# Mutations in a minibinder against a bacterial UspA domain-containing protein

The target is a bacterial UspA domain-containing protein.

Target sequence: MTRRRRSYEAGHRPKFLVVIDDTPECDRAVYYASRRAGRTGAGMVMLRVIETKDRAPQWLGVADIMQAEQQEEADAVLARYAARANGIAGITPERVIREGDPATEITRLIDEDEDIAVLVLAAGDDKEGPGPLVTSLTKTAGSFPIPMGLVPGHLSDDELDAMT

Starting minibinder sequence: GEEDEFFIEMSEEGGLYIVRFKSSGLSFVFPNVEQLEDVREVIEDEIEVRFPEDEELRDEFMESFREWVEEMREEDDEERRR

Predicted complex (target, then binder):
Amino acid sequence: MTRRRRSYEAGHRPKFLVVIDDTPECDRAVYYASRRAGRTGAGMVMLRVIETKDRAPQWLGVADIMQAEQQEEADAVLARYAARANGIAGITPERVIREGDPATEITRLIDEDEDIAVLVLAAGDDKEGPGPLVTSLTKTAGSFPIPMGLVPGHLSDDELDAMT
Amino acid sequence: GEEDEFFIEMSEEGGLYIVRFKSSGLSFVFPNVEQLEDVREVIEDEIEVRFPEDEELRDEFMESFREWVEEMREEDDEERRR
């Protein structure tokens, strides 16, 4: 893969993409991805998508204030998870905020950044499946460009650790 | 027991290729056959983490994985011929 040759060059290496949401299982995806990136020397990208469908379309002044508040909230959440990834494995993740539909924005980011090699998502504790986001992504593509790792939310740190 | 030695399931469902670590439920989902080679290192690393002292088991699984990948490629090639 050309990515392997590019990793001999400065500034080129594979990255894990982790989607940061408000679920408690999100931490399991962050933990897994951090441990893997630390073991392999891979980078990490954290993406938070602000869903614009739920914004109340109002007169211009109120909409701008609400948008700024959502941006600040997204920055704070990403900072907390980035600090967590750093504490787990010494990683400094790239932090990305997008606005729109999560499946669309995930796909766009992956298209823009060819170093993203694996999408890591948390799965809920029940057996209904991996959740609405994975369903949306798999419905849009037999051609989704990278594999998806699904991390069950009930796993302990020991169960996720890279033991040597 | 002995039935648990195949801790990793490889399957195809709904046009997706799935590699699932049975004991943990950790899984990797691949929407097309070309991506199976791209994830080989990830699979290999997970097997090494789980079986660090059993090189023969790791080699046996990686051979099974390669065989499964080849089977999926042959099926994809047949579907493209018309």

All structures and binding outcomes described here are computed predictions, and none comes from a measurement.

Trial 1. S27N and D38E are applied to the starting design. Binder S27, in strand 3, forms a backbone hydrogen bond with target L150, while D38, in helix 1, has no consistent partner. The variant ranks lower, so the starting sequence remains the working design. No reliable binding arrangement is predicted. Asparagine generally favors strands less than serine and may disturb the pairing, but the two mutations cannot be separated.

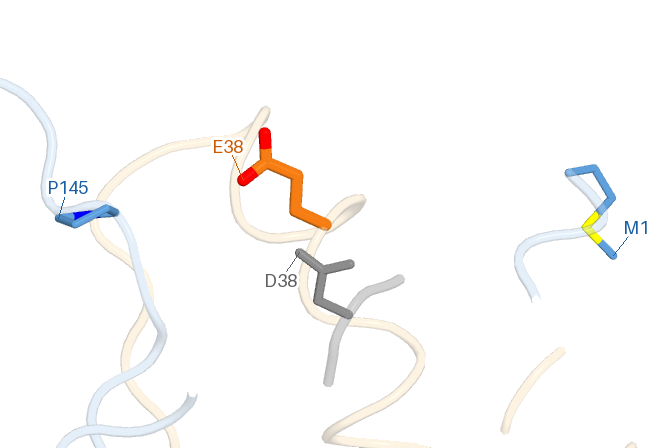
D38E near target M1 and P145, with the old side chain in gray, the new one in orange and target residues in blue. The close-ups each come from a single predicted structure, whose polar contacts are dashed; a bond that most other predictions lack is treated as absent in the text.

Trial 2. G25L adds a side chain in binder strand 3, where glycine only grazes target L150 and P152. It ranks far lower and is discarded. The complex can no longer be modelled with confidence. Leucine may not fit this close to the target, or the backbone may need a conformation that glycine adopts more easily.

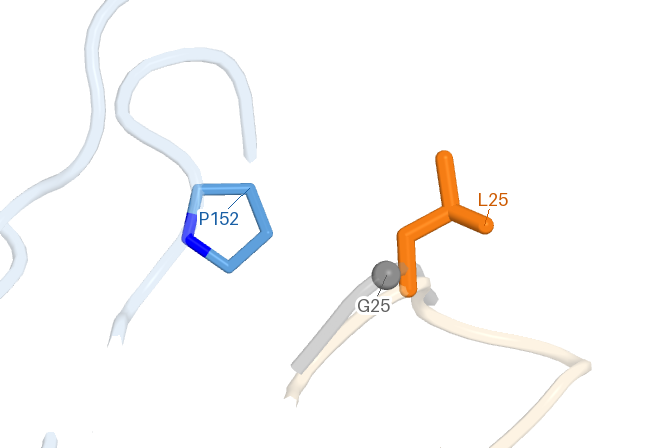
G25L near target P152.

Trial 3. V42L lengthens a helix 1 residue that rests against target R36 and hydrogen bonds to it through the binder backbone. This variant ranks higher and becomes the working design. L42 contacts target V118 and P147 instead, suggesting that the longer side chain reaches a hydrophobic patch that valine misses. Binder E48 also gains a salt bridge with target R39, while V49 loses contact with target A162.

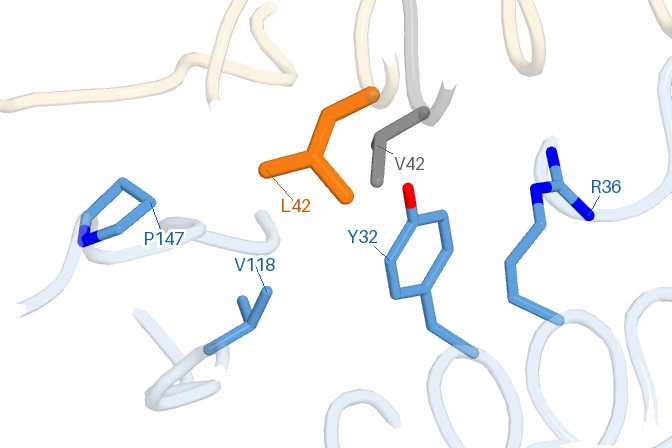
V42L among target Y32, R36, V118 and P147.

Trial 4. E13R reverses a charge in binder strand 1, at a position with no regular target contact, and L26V shortens a strand 3 residue lying against target Y32 and V151. Together they rank far lower, and neither is kept. R13 only brushes target E128 and G129. V26 retains Y32 but loses V151, and the bridge from binder E48 to target R39 disappears. Poorer hydrophobic filling is a plausible cause, although this trial does not isolate it.

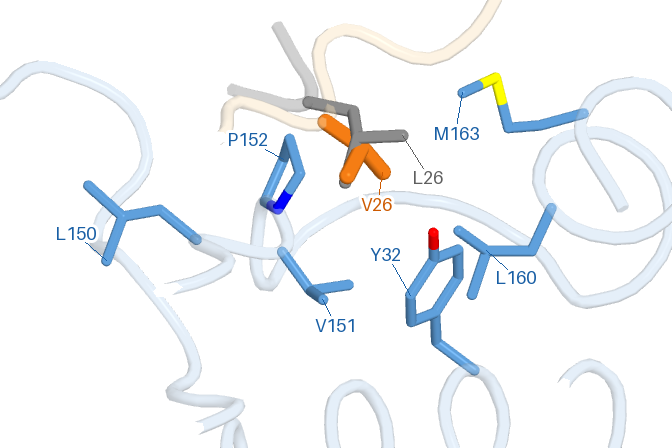
L26V with target Y32, V151 and neighboring residues.

Trial 5. S24T alters a binder loop residue that touches target L155, and E41H replaces a helix 1 glutamate at the fringe of target Y8. The pair ranks higher, and both mutations enter the working design. T24 keeps the L155 contact, and H41 now lies against Y8. An added methyl group beside leucine and a ring beside tyrosine could each help, so neither can take sole credit.

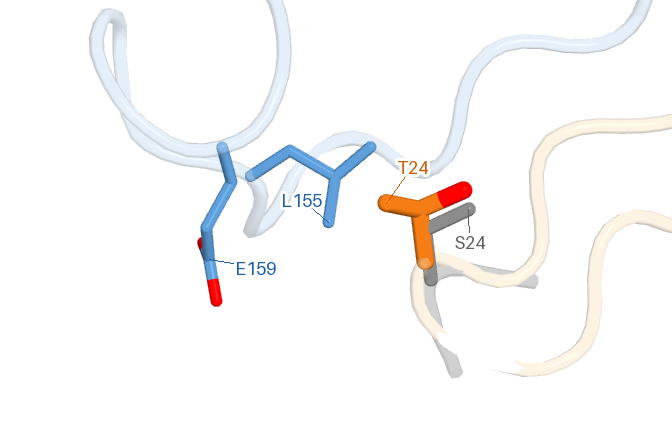
S24T near target L155 and E159.

Trial 6. F28L and V49E are tested together. Binder F28, in strand 3, covers target G149, and V49, in helix 1, leans on target R36 and R39. The result ranks far below the working design and is dropped. Its placement on the target is too uncertain to assign contacts. Losing either the broad ring over glycine or the nonpolar valine could be responsible.

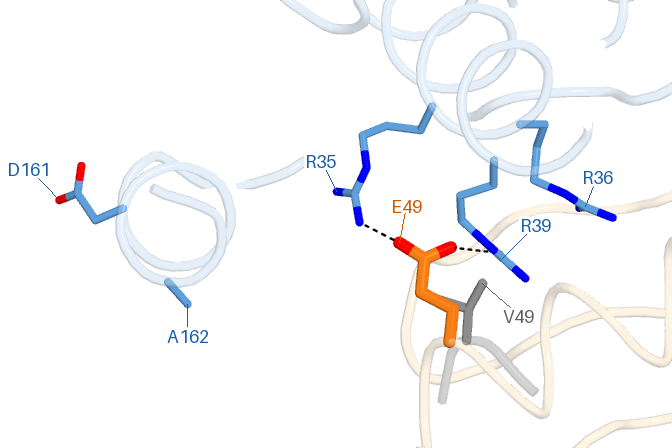
V49E near target R35, R36, R39, D161 and A162.

Trial 7. L26V is paired with P52E. Binder L26 touches target Y32 and V151, whereas P52, in a loop, has no lasting target contact. This combination ranks far lower and is set aside. V26 again loses V151, and E52 finds no partner. Binder L42, E48 and V49 also lose contacts with target P147, R39 and R36, respectively. The parallel with trial 4 implicates L26V, though removing proline may matter too.

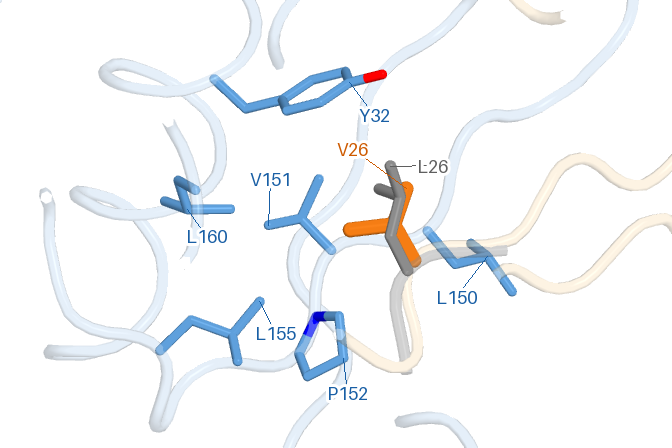
L26V with target Y32, V151 and the surrounding residues.

Trial 8. E46D shortens a binder helix 1 residue that hydrogen bonds to target Y32 and forms a salt bridge with R36. The ranking is lower, so glutamate stays. D46 preserves both interactions, but binder E48, V49 and R50 lose contacts with target R39, R36 and A162, respectively, while new contacts appear at target M163 and T164. The shorter acid may reach its partners only by shifting the surrounding interface.

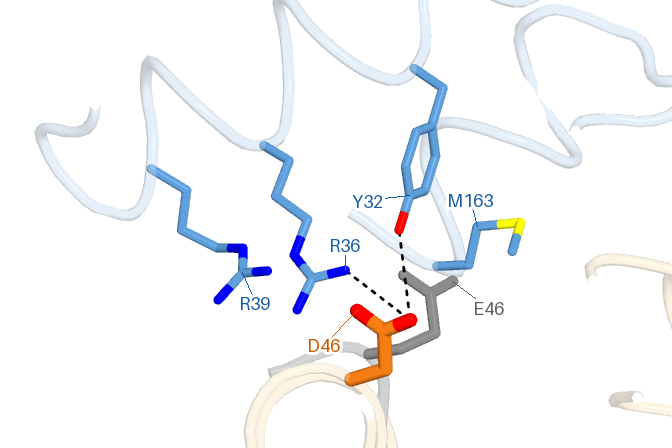
E46D with target Y32, R36, R39 and M163.

Trial 9. V49E is tested alone, replacing the binder valine that meets target R36 and R39. It ranks far lower and is not retained. E49 forms a salt bridge with R39 and touches target T164, but no longer contacts R36. Binder E48 loses its own bridge to R39, and R50 leaves target A162. The new charge pair probably just replaces an existing one, at the expense of nonpolar contact. This mutation could account for trial 6, leaving the effect of F28L unknown.

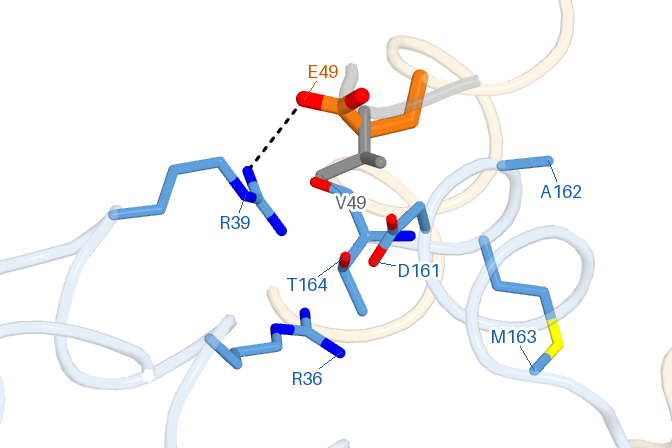
V49E with target R36, R39 and residues D161 to T164.

Trial 10. H41D puts an acid in place of the binder histidine that rests on target Y8. The variant ranks lower, and H41 is kept. D41 has no stable partner, and binder E48 and V49 lose contacts with target R39 and R36, respectively. Like the original glutamate, aspartate engages Y8 poorly, which suggests that the histidine ring contributes.

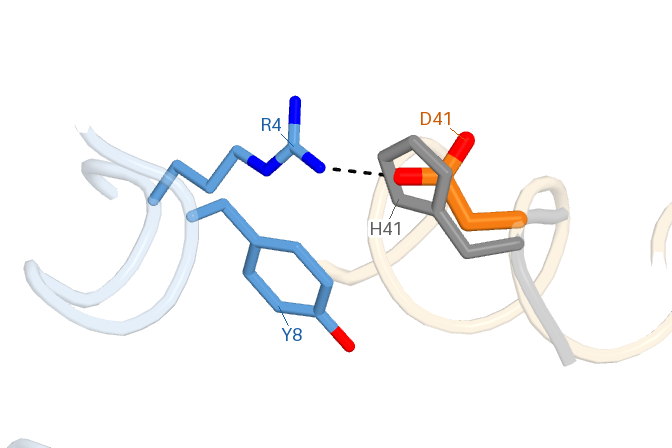
H41D near target R4 and Y8.

Trial 11. V49E is combined with R50L in helix 1, where binder V49 contacts target R36 and R39, and R50 contacts A162. The pair ranks far lower, leaving the working design unchanged. E49 touches target R39 and T164 without a salt bridge, and L50 only skims A162 and M163. Binder L42 loses target P147, and the E48 bridge breaks. Since V49E alone is costly, R50L cannot be judged, beyond offering no rescue.

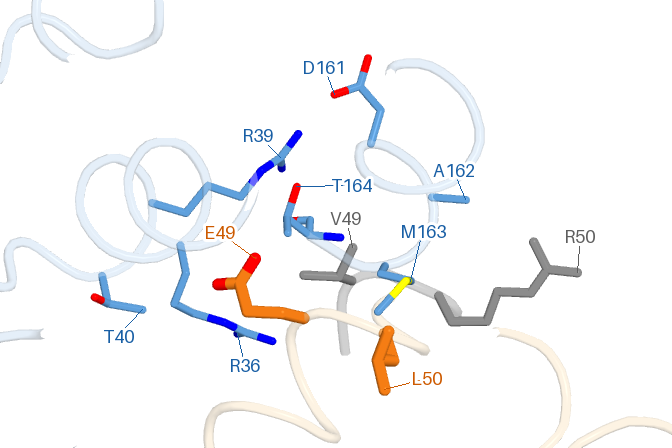
V49E and R50L with target R36, R39, A162, M163 and T164.

Trial 12. L26Y and H41Y introduce tyrosines where binder L26 meets target Y32 and V151 and where H41 meets Y8. This design ranks far lower and is rejected. Y26 hydrogen bonds to Y32 and spreads over target G149 to P152 and M163, but Y41 loses Y8. Binder L42, E48 and V49 also lose contacts. The bulky Y26 may displace helix 1, or the loss at Y8 may dominate. Either way, a broader footprint at position 26 does not ensure a higher ranking.

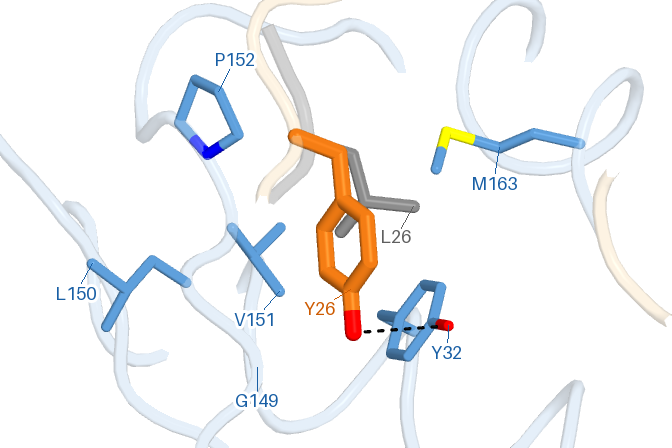
L26Y with target Y32, G149 to P152, and M163.

Trial 13. V39N makes a binder helix 1 residue polar where it touches target P147. The variant ranks higher and is carried forward as the working design. N39 keeps that contact, binder H41 gains a hydrogen bond to target Y8, and P31 reaches target I146. Binder Q35, D38 and V49 lose interactions with target F144, P147 and R36, respectively. Asparagine makes no new bond to the target, so the benefit may come indirectly from a small repositioning.

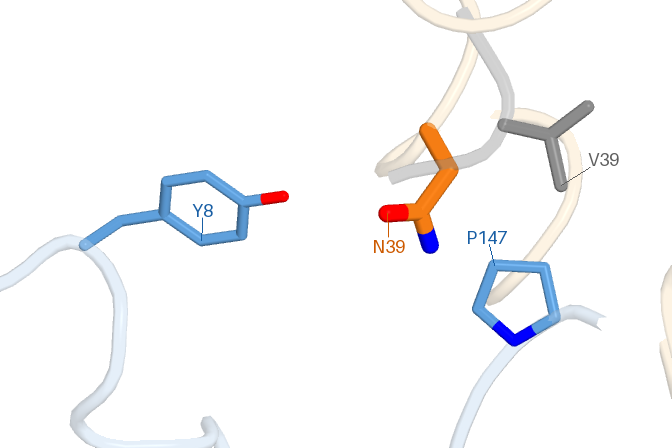
V39N near target Y8 and P147.

Trial 14. E13R is tested alone, at the binder strand 1 position that lacks a persistent target contact. The ranking is essentially unchanged, and the mutation is not adopted. R13 also stays unengaged. This points further to L26V as the cause in trial 4, although the working design has changed since then.

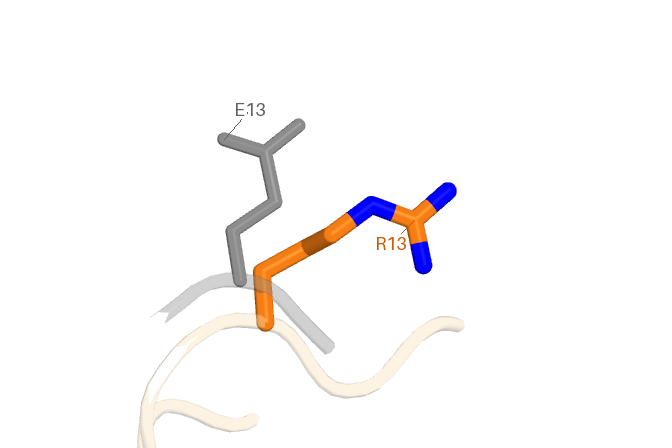
E13R, with no target residue close enough to be drawn.

Trial 15. P31S replaces a binder loop proline that lies against target F144 and I146. The variant ranks about level with the working design, which keeps proline. S31 touches target G142 and hydrogen bonds to the backbones of G142 and F144. Binder Q35 regains its bond to F144 and touches target P147. The polar gains appear to balance the lost hydrophobic contacts.

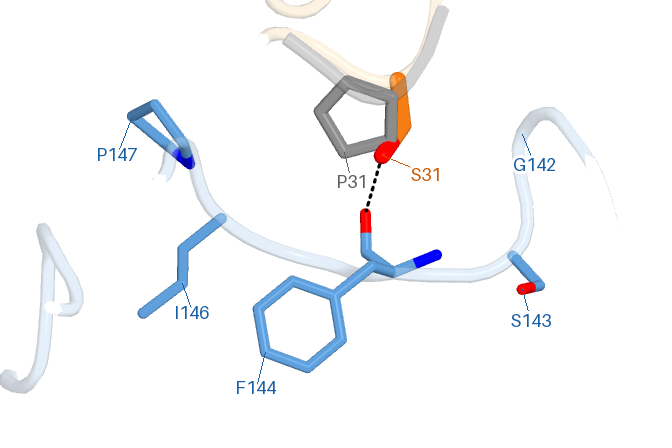
P31S with target G142, S143, F144, I146 and P147.

The best design overall comes from trial 13 and carries S24T, V39N, E41H and V42L. It ranks far higher than the starting design, and its interface is predicted with confidence.

Final sequence: GEEDEFFIEMSEEGGLYIVRFKSTGLSFVFPNVEQLEDNRHLIEDEIEVRFPEDEELRDEFMESFREWVEEMREEDDEERRR

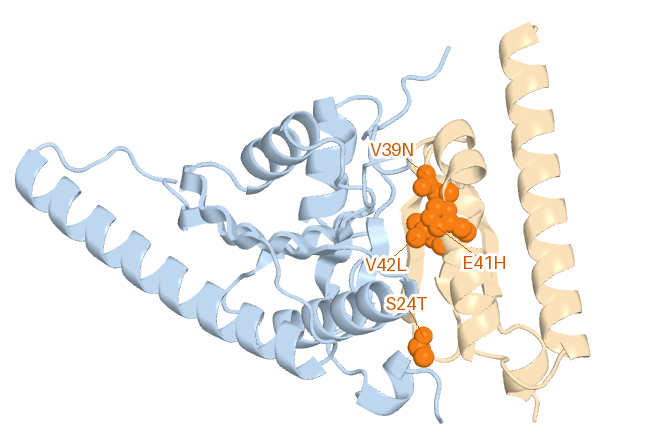
The final complex, with the target in pale blue, the binder in pale orange and the side chains that differ from the start as orange spheres.

The predictions favor a binder that pairs strand to strand with this target, through backbone hydrogen bonds from binder S27 and V29 to target L150 and M148. Along that strand, they favor glycine over leucine at position 25 and apparently a leucine at 26 that reaches target Y32 and V151. Binder T24 and F28 cover target L155 and G149, though their individual contributions are unresolved.

On helix 1, the preferred residues are leucine at 42 for target V118 and P147, histidine at 41 for Y8, and asparagine at 39 beside P147. Position 46 favors the reach of glutamate toward target Y32 and R36, and position 49 favors nonpolar valine against R39. Binder positions 13 and 31 tolerate the substitutions tried. The predictions argue against a bulky residue at 25, aspartate at 41 or 46, glutamate at 49 despite the nearby arginines, and probably valine at 26.